Nanobody designs against a cyanobacterial nucleotidyltransferase domain

The starting design was a 124-residue nanobody (VHH) that sat against a nucleotidyltransferase domain-containing protein from Cyanophyceae, using all three CDRs and part of its framework. All structures and binding changes described here were predicted by computation, and none was observed experimentally.

Target sequence: MLKNIKLPMVEIAQFCQRWNLTEFALFGSVLRDDFCSDSSDIDVMIQFHPDAYAAFKGLDYFGALDQMEAELKSLFARDVDIIVRSSIEKSPNYLRRREILSTAKVIYDSSGSSRSV

Starting nanobody: EVQLVESGGGLVRAGGSLRLSCAASLRKFNGRSVIAGWFRQDPGKEREFVAAIRLSDFLTSYPDSVKGRFTISKDNARNAVYLQMNNLKPEDTAVYYCAVFKRYSIGIPSPDYWGQGTQVTVSS

Modelled complex:
Amino acid sequence: MLKNIKLPMVEIAQFCQRWNLTEFALFGSVLRDDFCSDSSDIDVMIQFHPDAYAAFKGLDYFGALDQMEAELKSLFARDVDIIVRSSIEKSPNYLRRREILSTAKVIYDSSGSSRSV
Amino acid sequence: EVQLVESGGGLVRAGGSLRLSCAASLRKFNGRSVIAGWFRQDPGKEREFVAAIRLSDFLTSYPDSVKGRFTISKDNARNAVYLQMNNLKPEDTAVYYCAVFKRYSIGIPSPDYWGQGTQVTVSS
């Protein structure tokens, strides 16, 4: 339960299913006391199912992220910035990577049907 | 004012390598959706996407024609974006342009900013 926003969990789950996400997490100011309820963006970290990730080509990948941000903006009634977990794990910005990965709160997690080994 | 300046083009034999550099005031682009990239253009044709990196989380993307041969990267210390081109082929011959999107949306035909271009010529 977050004190800064009410989470539309049904809509978030539907969003994750439509985009074939295995993870949806919040990070940044929405989790802290410095969140401005009338002006702050919502920071979201996602992870794609490997099948969805493998299907993206070229600029389509960035276009999909832009469309996802637009859908979440409508849902949360404020700007939403999306990052991808696998990409931030490769980030050379150690302090930002560590802060995000250690503080993010997962609010949707699906056990994928694709199990390796 | 934003200026993108490419360098590192030239003549190289097939199988060779080149590294392109885009010097830019990338610090002015502090939006989380900012994408820097490379496009290329043959005479008489439309510009073709080559590589892109989202500056906030270093997410990269490439078309199949260059995947595995080209690598885009960002150097924060120099405020520059690089394109490492390996195993070059004659069909890679083109003018290469650095470009920036403040935000990429599906259906947007062009970046917000373009460089002037640098020639890459790959001889067989």

Residues are numbered sequentially along each chain, without an antibody numbering scheme. The helical target residue F62 was surrounded by binder I35, A52, R54, L59, S61 and Y104, while binder F39 and F49 lay against target L59. Binder R54 and S61 hydrogen-bonded to the backbone of target I82 and G58, respectively, and binder R32 and R103 formed salt bridges with target D81 and D66.

Changes always refer to the binder. Each design was made from, and compared with, the best sequence up to that point, called the parent sequence.

In the first design, I35V+R54Y, the predicted interaction with the target suffered greatly. In the parent sequence, binder I35 in CDR1 and R54 in CDR2 both leaned on target F62, and the arginine also bonded to the target backbone. The variant could not be placed reliably, so its contacts were unknown and neither change could be singled out. Both were dropped.

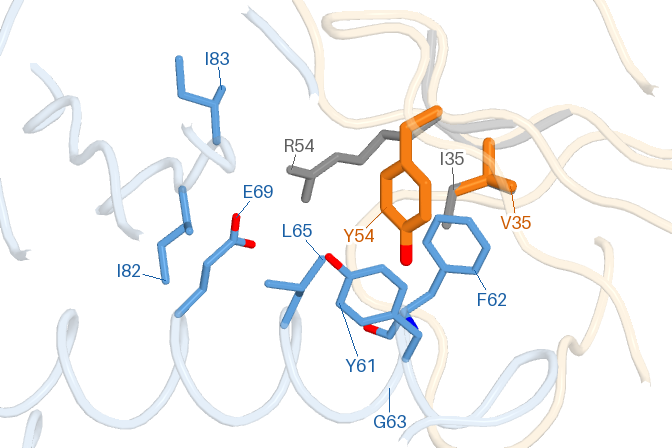
I35V+R54Y laid onto the earlier pose near target F62, L65 and I82, with old side chains in gray, new ones in orange and target residues in blue. Here and below, any dashes link polar atoms that lie close in one sampled model; only those that persist from model to model count as bonds in the text.

When introduced into CDR2, F58T had essentially no effect on predicted binding. The phenylalanine had rested on target P92, in a loop, whereas the smaller threonine found no lasting partner. Binder F39 also lost touch with target L59. Neither contact seemed to matter much, and the parent sequence was retained.

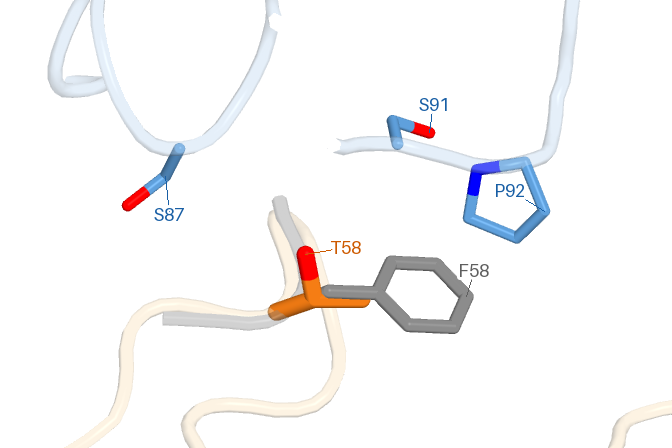
F58T beside target S87, S91 and P92.

With R54Y alone, the nanobody was predicted to bind far more loosely. Again no dependable pose emerged, so this change was enough to reproduce the first result without I35V. Tyrosine probably could not imitate the long, flexible arginine, which lay along target F62 while reaching the backbone of target I82. The change was discarded.

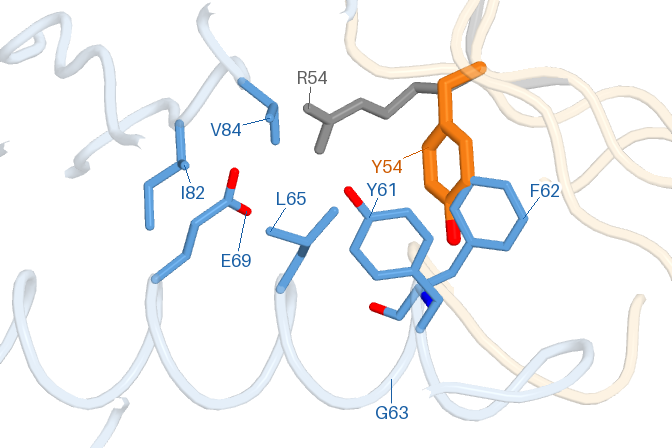
R54Y laid onto the earlier pose, with target F62, L65, E69 and I82.

The computed outcome for S61T+I106E was positive for binding. In CDR2, threonine preserved the serine's hydrogen bond to the target G58 backbone and its contact with target F62, and also fitted against G58, plausibly through its extra methyl group. In CDR3, the isoleucine had touched target G63, but the glutamate had no regular partner. Binder I108 and P109 met target L59 as binder F39 and Y104 left it, and the bridge from binder R103 to target D66 disappeared. The credit could not be divided between the changes, and both entered the parent sequence.

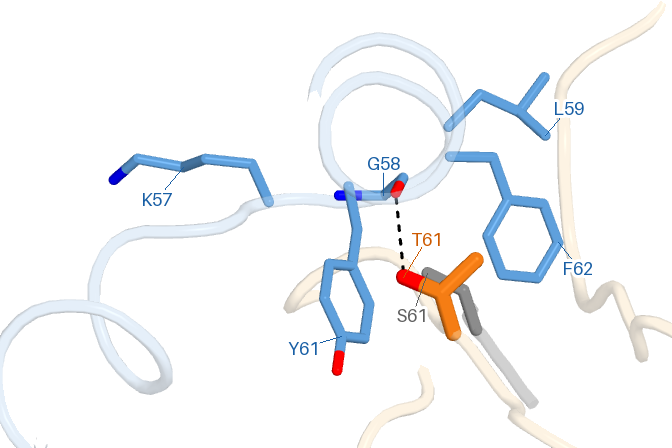
S61T with target G58, L59, Y61 and F62.

For L59D, predicted affinity improved over the parent sequence. This CDR2 leucine had made nonpolar contacts with target Y61, F62, V84 and S87. Aspartate gave up V84 but stayed against the others and hydrogen-bonded to Y61 and S87, while binder F58 picked up target S91. Tyrosine and serine both carry hydroxyl groups, which probably made this spot better suited to a carboxylate than to a hydrocarbon. L59D was carried forward.

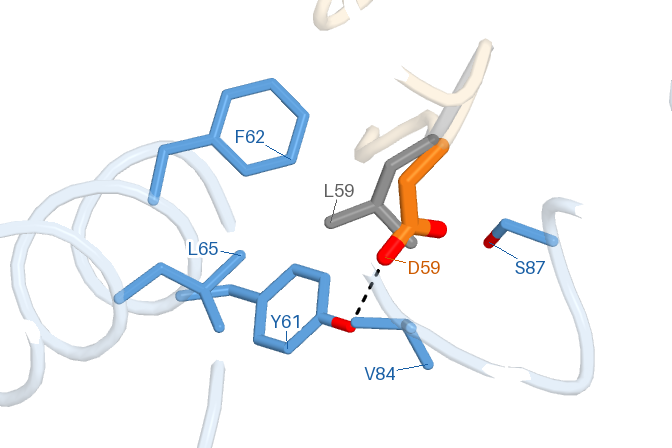
L59D among target Y61, F62, V84 and S87.

With S56Q+I108V in place, the modelled nanobody engaged the target about as well as the parent sequence did. In CDR2, glutamine kept the serine's backbone hydrogen bond to target R96 and added a bond to the target I82 backbone. In CDR3, valine touched target L59 and D60 just as isoleucine had. Binder F58 lost target S91, and the extra hydrogen bond brought no net gain. The pair was not adopted.

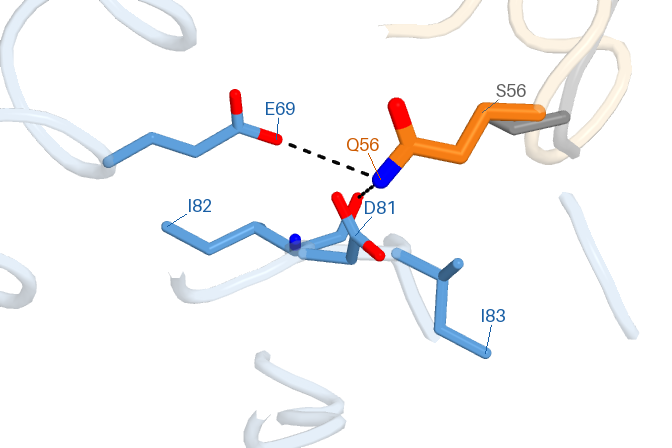
S56Q near target E69, D81, I82 and I83.

In the S56Q+D57K+I108V design, the predicted interaction benefited. Binder D57, in CDR2, had touched target I83 and bonded to the target V84 backbone. Lysine kept the I83 contact, bonded to the target I82 backbone instead, and formed salt bridges with target E69 and D81. Binder Q56 and V108 no longer held the target consistently, and binder D59 lost its bond to target S87.

Because only D57K separated this design from the previous one, the gain could be traced to the lysine, at least in this background. The likely reason was that a positive charge had replaced a negative one near an acidic patch. All three changes joined the parent sequence.

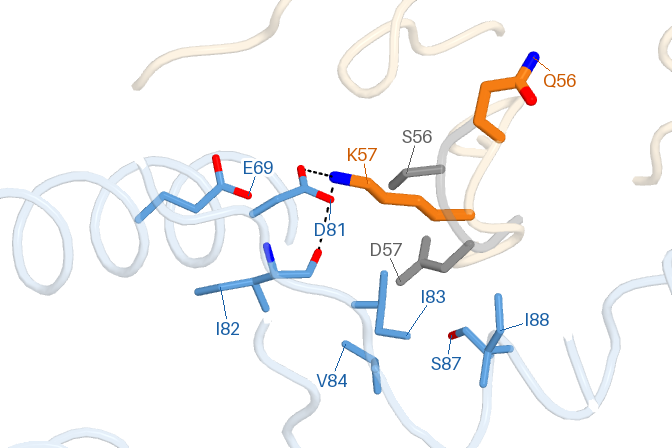
D57K and S56Q with target E69, D81, I82, I83 and V84.

Introducing I35Y+R54L+T61L severely impaired predicted binding. All three original residues had touched target F62, and binder R54 and T61 had also bonded to the target backbone. The pose shifted, none of the replacements stayed in contact, and the salt bridges from binder R32 to target D43 and from binder K57 to target D81 were lost. Leucine side chains cannot form hydrogen bonds, and tyrosine may have crowded the site, but the effects could not be separated. The design was set aside.

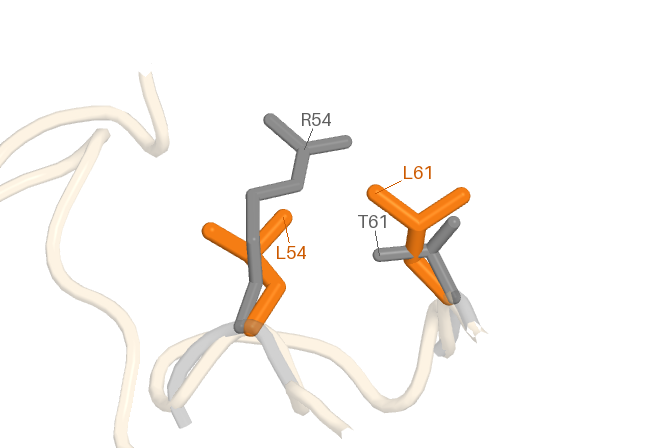
T61L and R54L, with the old binder laid onto the new pose and no target residue close enough to be drawn.

The R54V+T60W design was expected to bind much more loosely than the parent sequence. Valine still touched target F62 but lacked the arginine's bond to target I82. At CDR2 position 60, a backbone hydrogen bond to target Y53 gave way to a tryptophan contact with target K90. Binder R32 also lost its bridges to target D43 and D81. The new contacts apparently did not make up for the missing polar ones, though either change could have been responsible. Neither was kept.

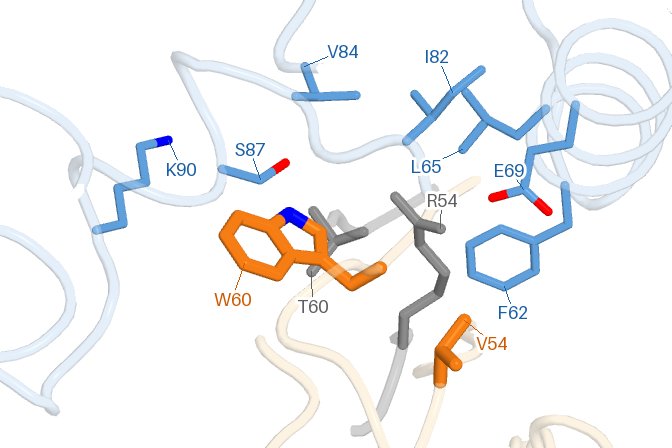
R54V+T60W with target F62, I82, S87 and K90.

For A52S+F101V+S105G, the computed outcome was strongly negative for binding. In CDR2, serine touched target F62 as alanine had. In CDR3, valine hardly reached target L59, which the phenylalanine had covered, and glycine lacked the hydroxyl that had bonded to target D66. Binder Y104 left target L59, and the salt bridges of binder R32 were lost. Trimming CDR3 was a plausible cause, as was placing a polar group against F62. The parent sequence stood.

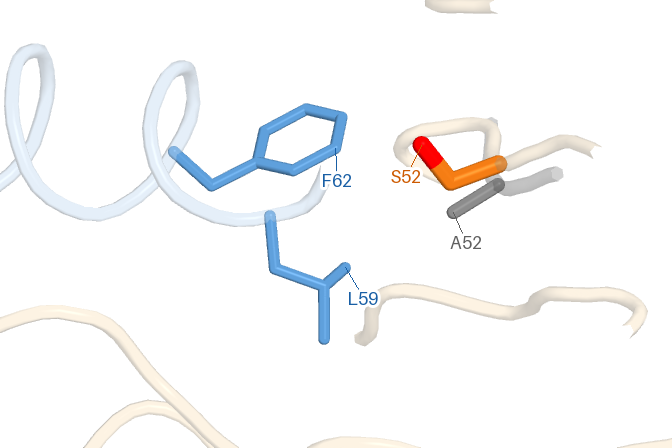
A52S next to target L59 and F62.

Predicted affinity declined from the parent sequence with R32E+F58L+Y104S. In CDR1, glutamate forfeited the arginine's bridges to target D43 and D81, as like charges would suggest. Leucine at binder position 58 kept target S91 but not P92. In CDR3, serine bonded to target D66 but gave up the tyrosine's broad contact with target L59, F62 and G63. The bonds from binder R54 to target I82 and from binder D59 to target Y61 also vanished. Since F58T had been tolerated earlier, the other two changes were the likelier causes. None was retained.

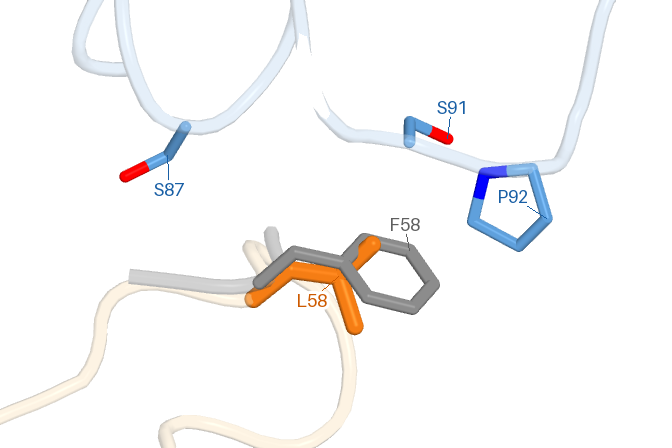
F58L beside target S87, S91 and P92.

With R54G, the modelled nanobody engaged the target far worse than the parent sequence did. Lacking a side chain, glycine only grazed target F62 and made no bond to target I82, and binder A52 lost F62 as well. This suggested that the arginine both held the target directly and helped seat its neighbours. The change was rejected.

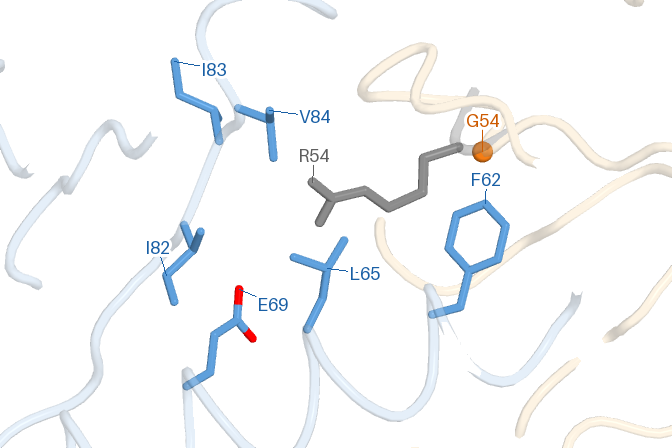
R54G with target F62, L65, E69 and I82.

In the R54W design, the predicted interaction suffered, though less than with glycine. Tryptophan spread over target F62, L65 and D66 but did not bond to the I82 backbone. Binder K57 lost target D81 and I83, and binder R32 lost target D43. Bulk may have restored some packing, but it seemed no substitute for arginine's charge and hydrogen bonding. Binder R54 stayed.

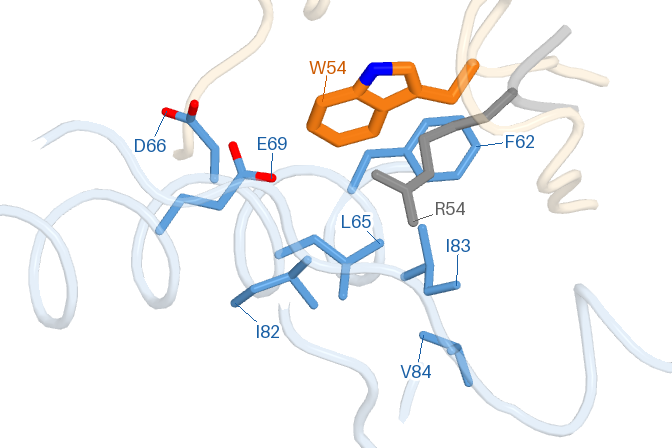
R54W with target F62, L65, D66 and I82.

Introducing R103K into CDR3 left predicted binding about the same. The arginine had by then been only brushing target D66, and lysine had no persistent contact, so little seemed to depend on this side chain. Binder R32 lost its bridge to target D43 without evident cost. The parent sequence was unchanged.

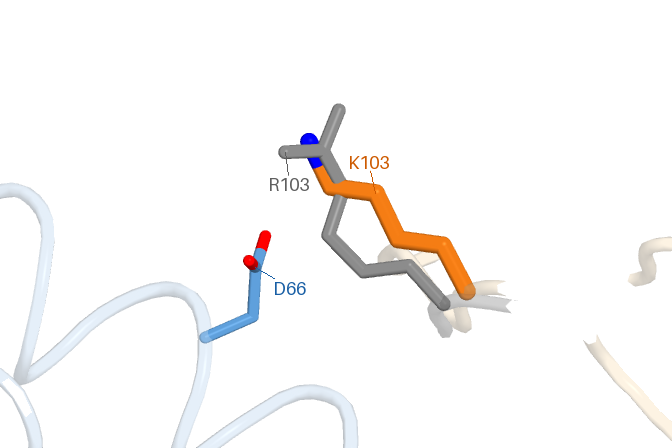
R103K near target D66.

The E106S design was predicted to bind much like the parent sequence. This CDR3 glutamate had only skimmed target G63 and D66, and serine settled on neither. Binder R32 gained a bridge to target D41 without evident benefit. Position 106 appeared to be peripheral, and the change was not taken up.

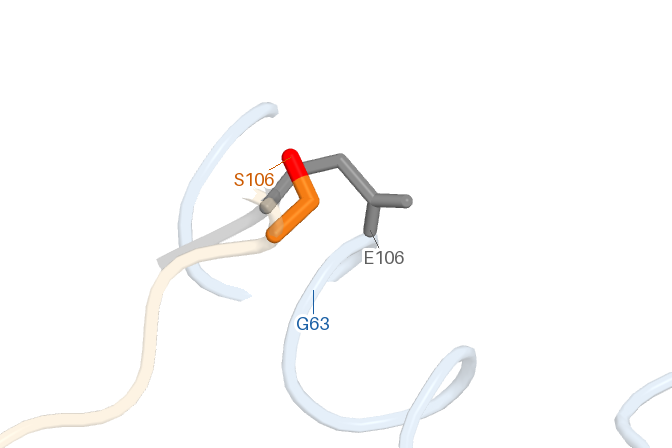
E106S near target G63.

The best design overall was the seventh, which carried S56Q+D57K+L59D+S61T+I106E+I108V. It was predicted to bind far better than the starting design, and its interface was modelled with confidence.

Final nanobody: EVQLVESGGGLVRAGGSLRLSCAASLRKFNGRSVIAGWFRQDPGKEREFVAAIRLQKFDTTYPDSVKGRFTISKDNARNAVYLQMNNLKPEDTAVYYCAVFKRYSEGVPSPDYWGQGTQVTVSS

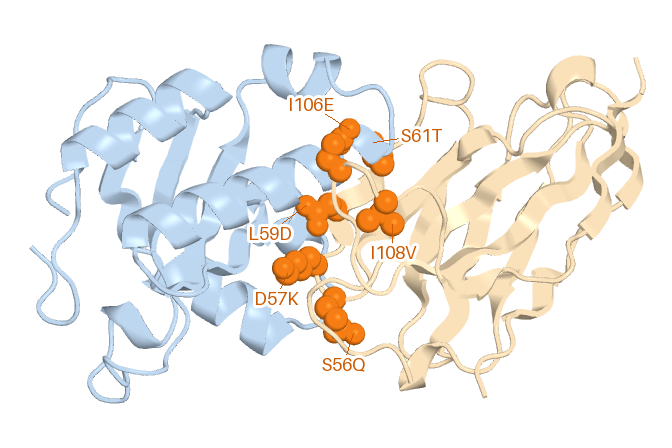
The whole final complex, with the target in pale blue, the binder in pale orange and the side chains that differ from the start as orange spheres.

The predictions favored a binder that enclosed target F62 and added well-placed polar contacts around it. Arginine at binder position 54 was the clearest requirement, lying against F62 and bonding to the target I82 backbone, and every design that replaced it fared worse. Lysine at binder 57 suited target E69 and D81, and aspartate at binder 59 suited the hydroxyl-bearing patch at target Y61 and S87.

Evidence from combined changes was less direct. It favored a positive charge at binder 32 facing target D43 and D81, threonine at 61 against the target G58 backbone, compact nonpolar residues at 35 and 52 beside target F62, aromatics at 101 and 104 over target L59, and serine at 105 for target D66. Binder positions 56, 58, 103, 106 and 108 tolerated the limited changes tried. The predictions argued against replacing binder R54, pointing acidic side chains at target D81, shrinking the CDR3 contact residues, and trading backbone hydrogen bonds for hydrophobic bulk.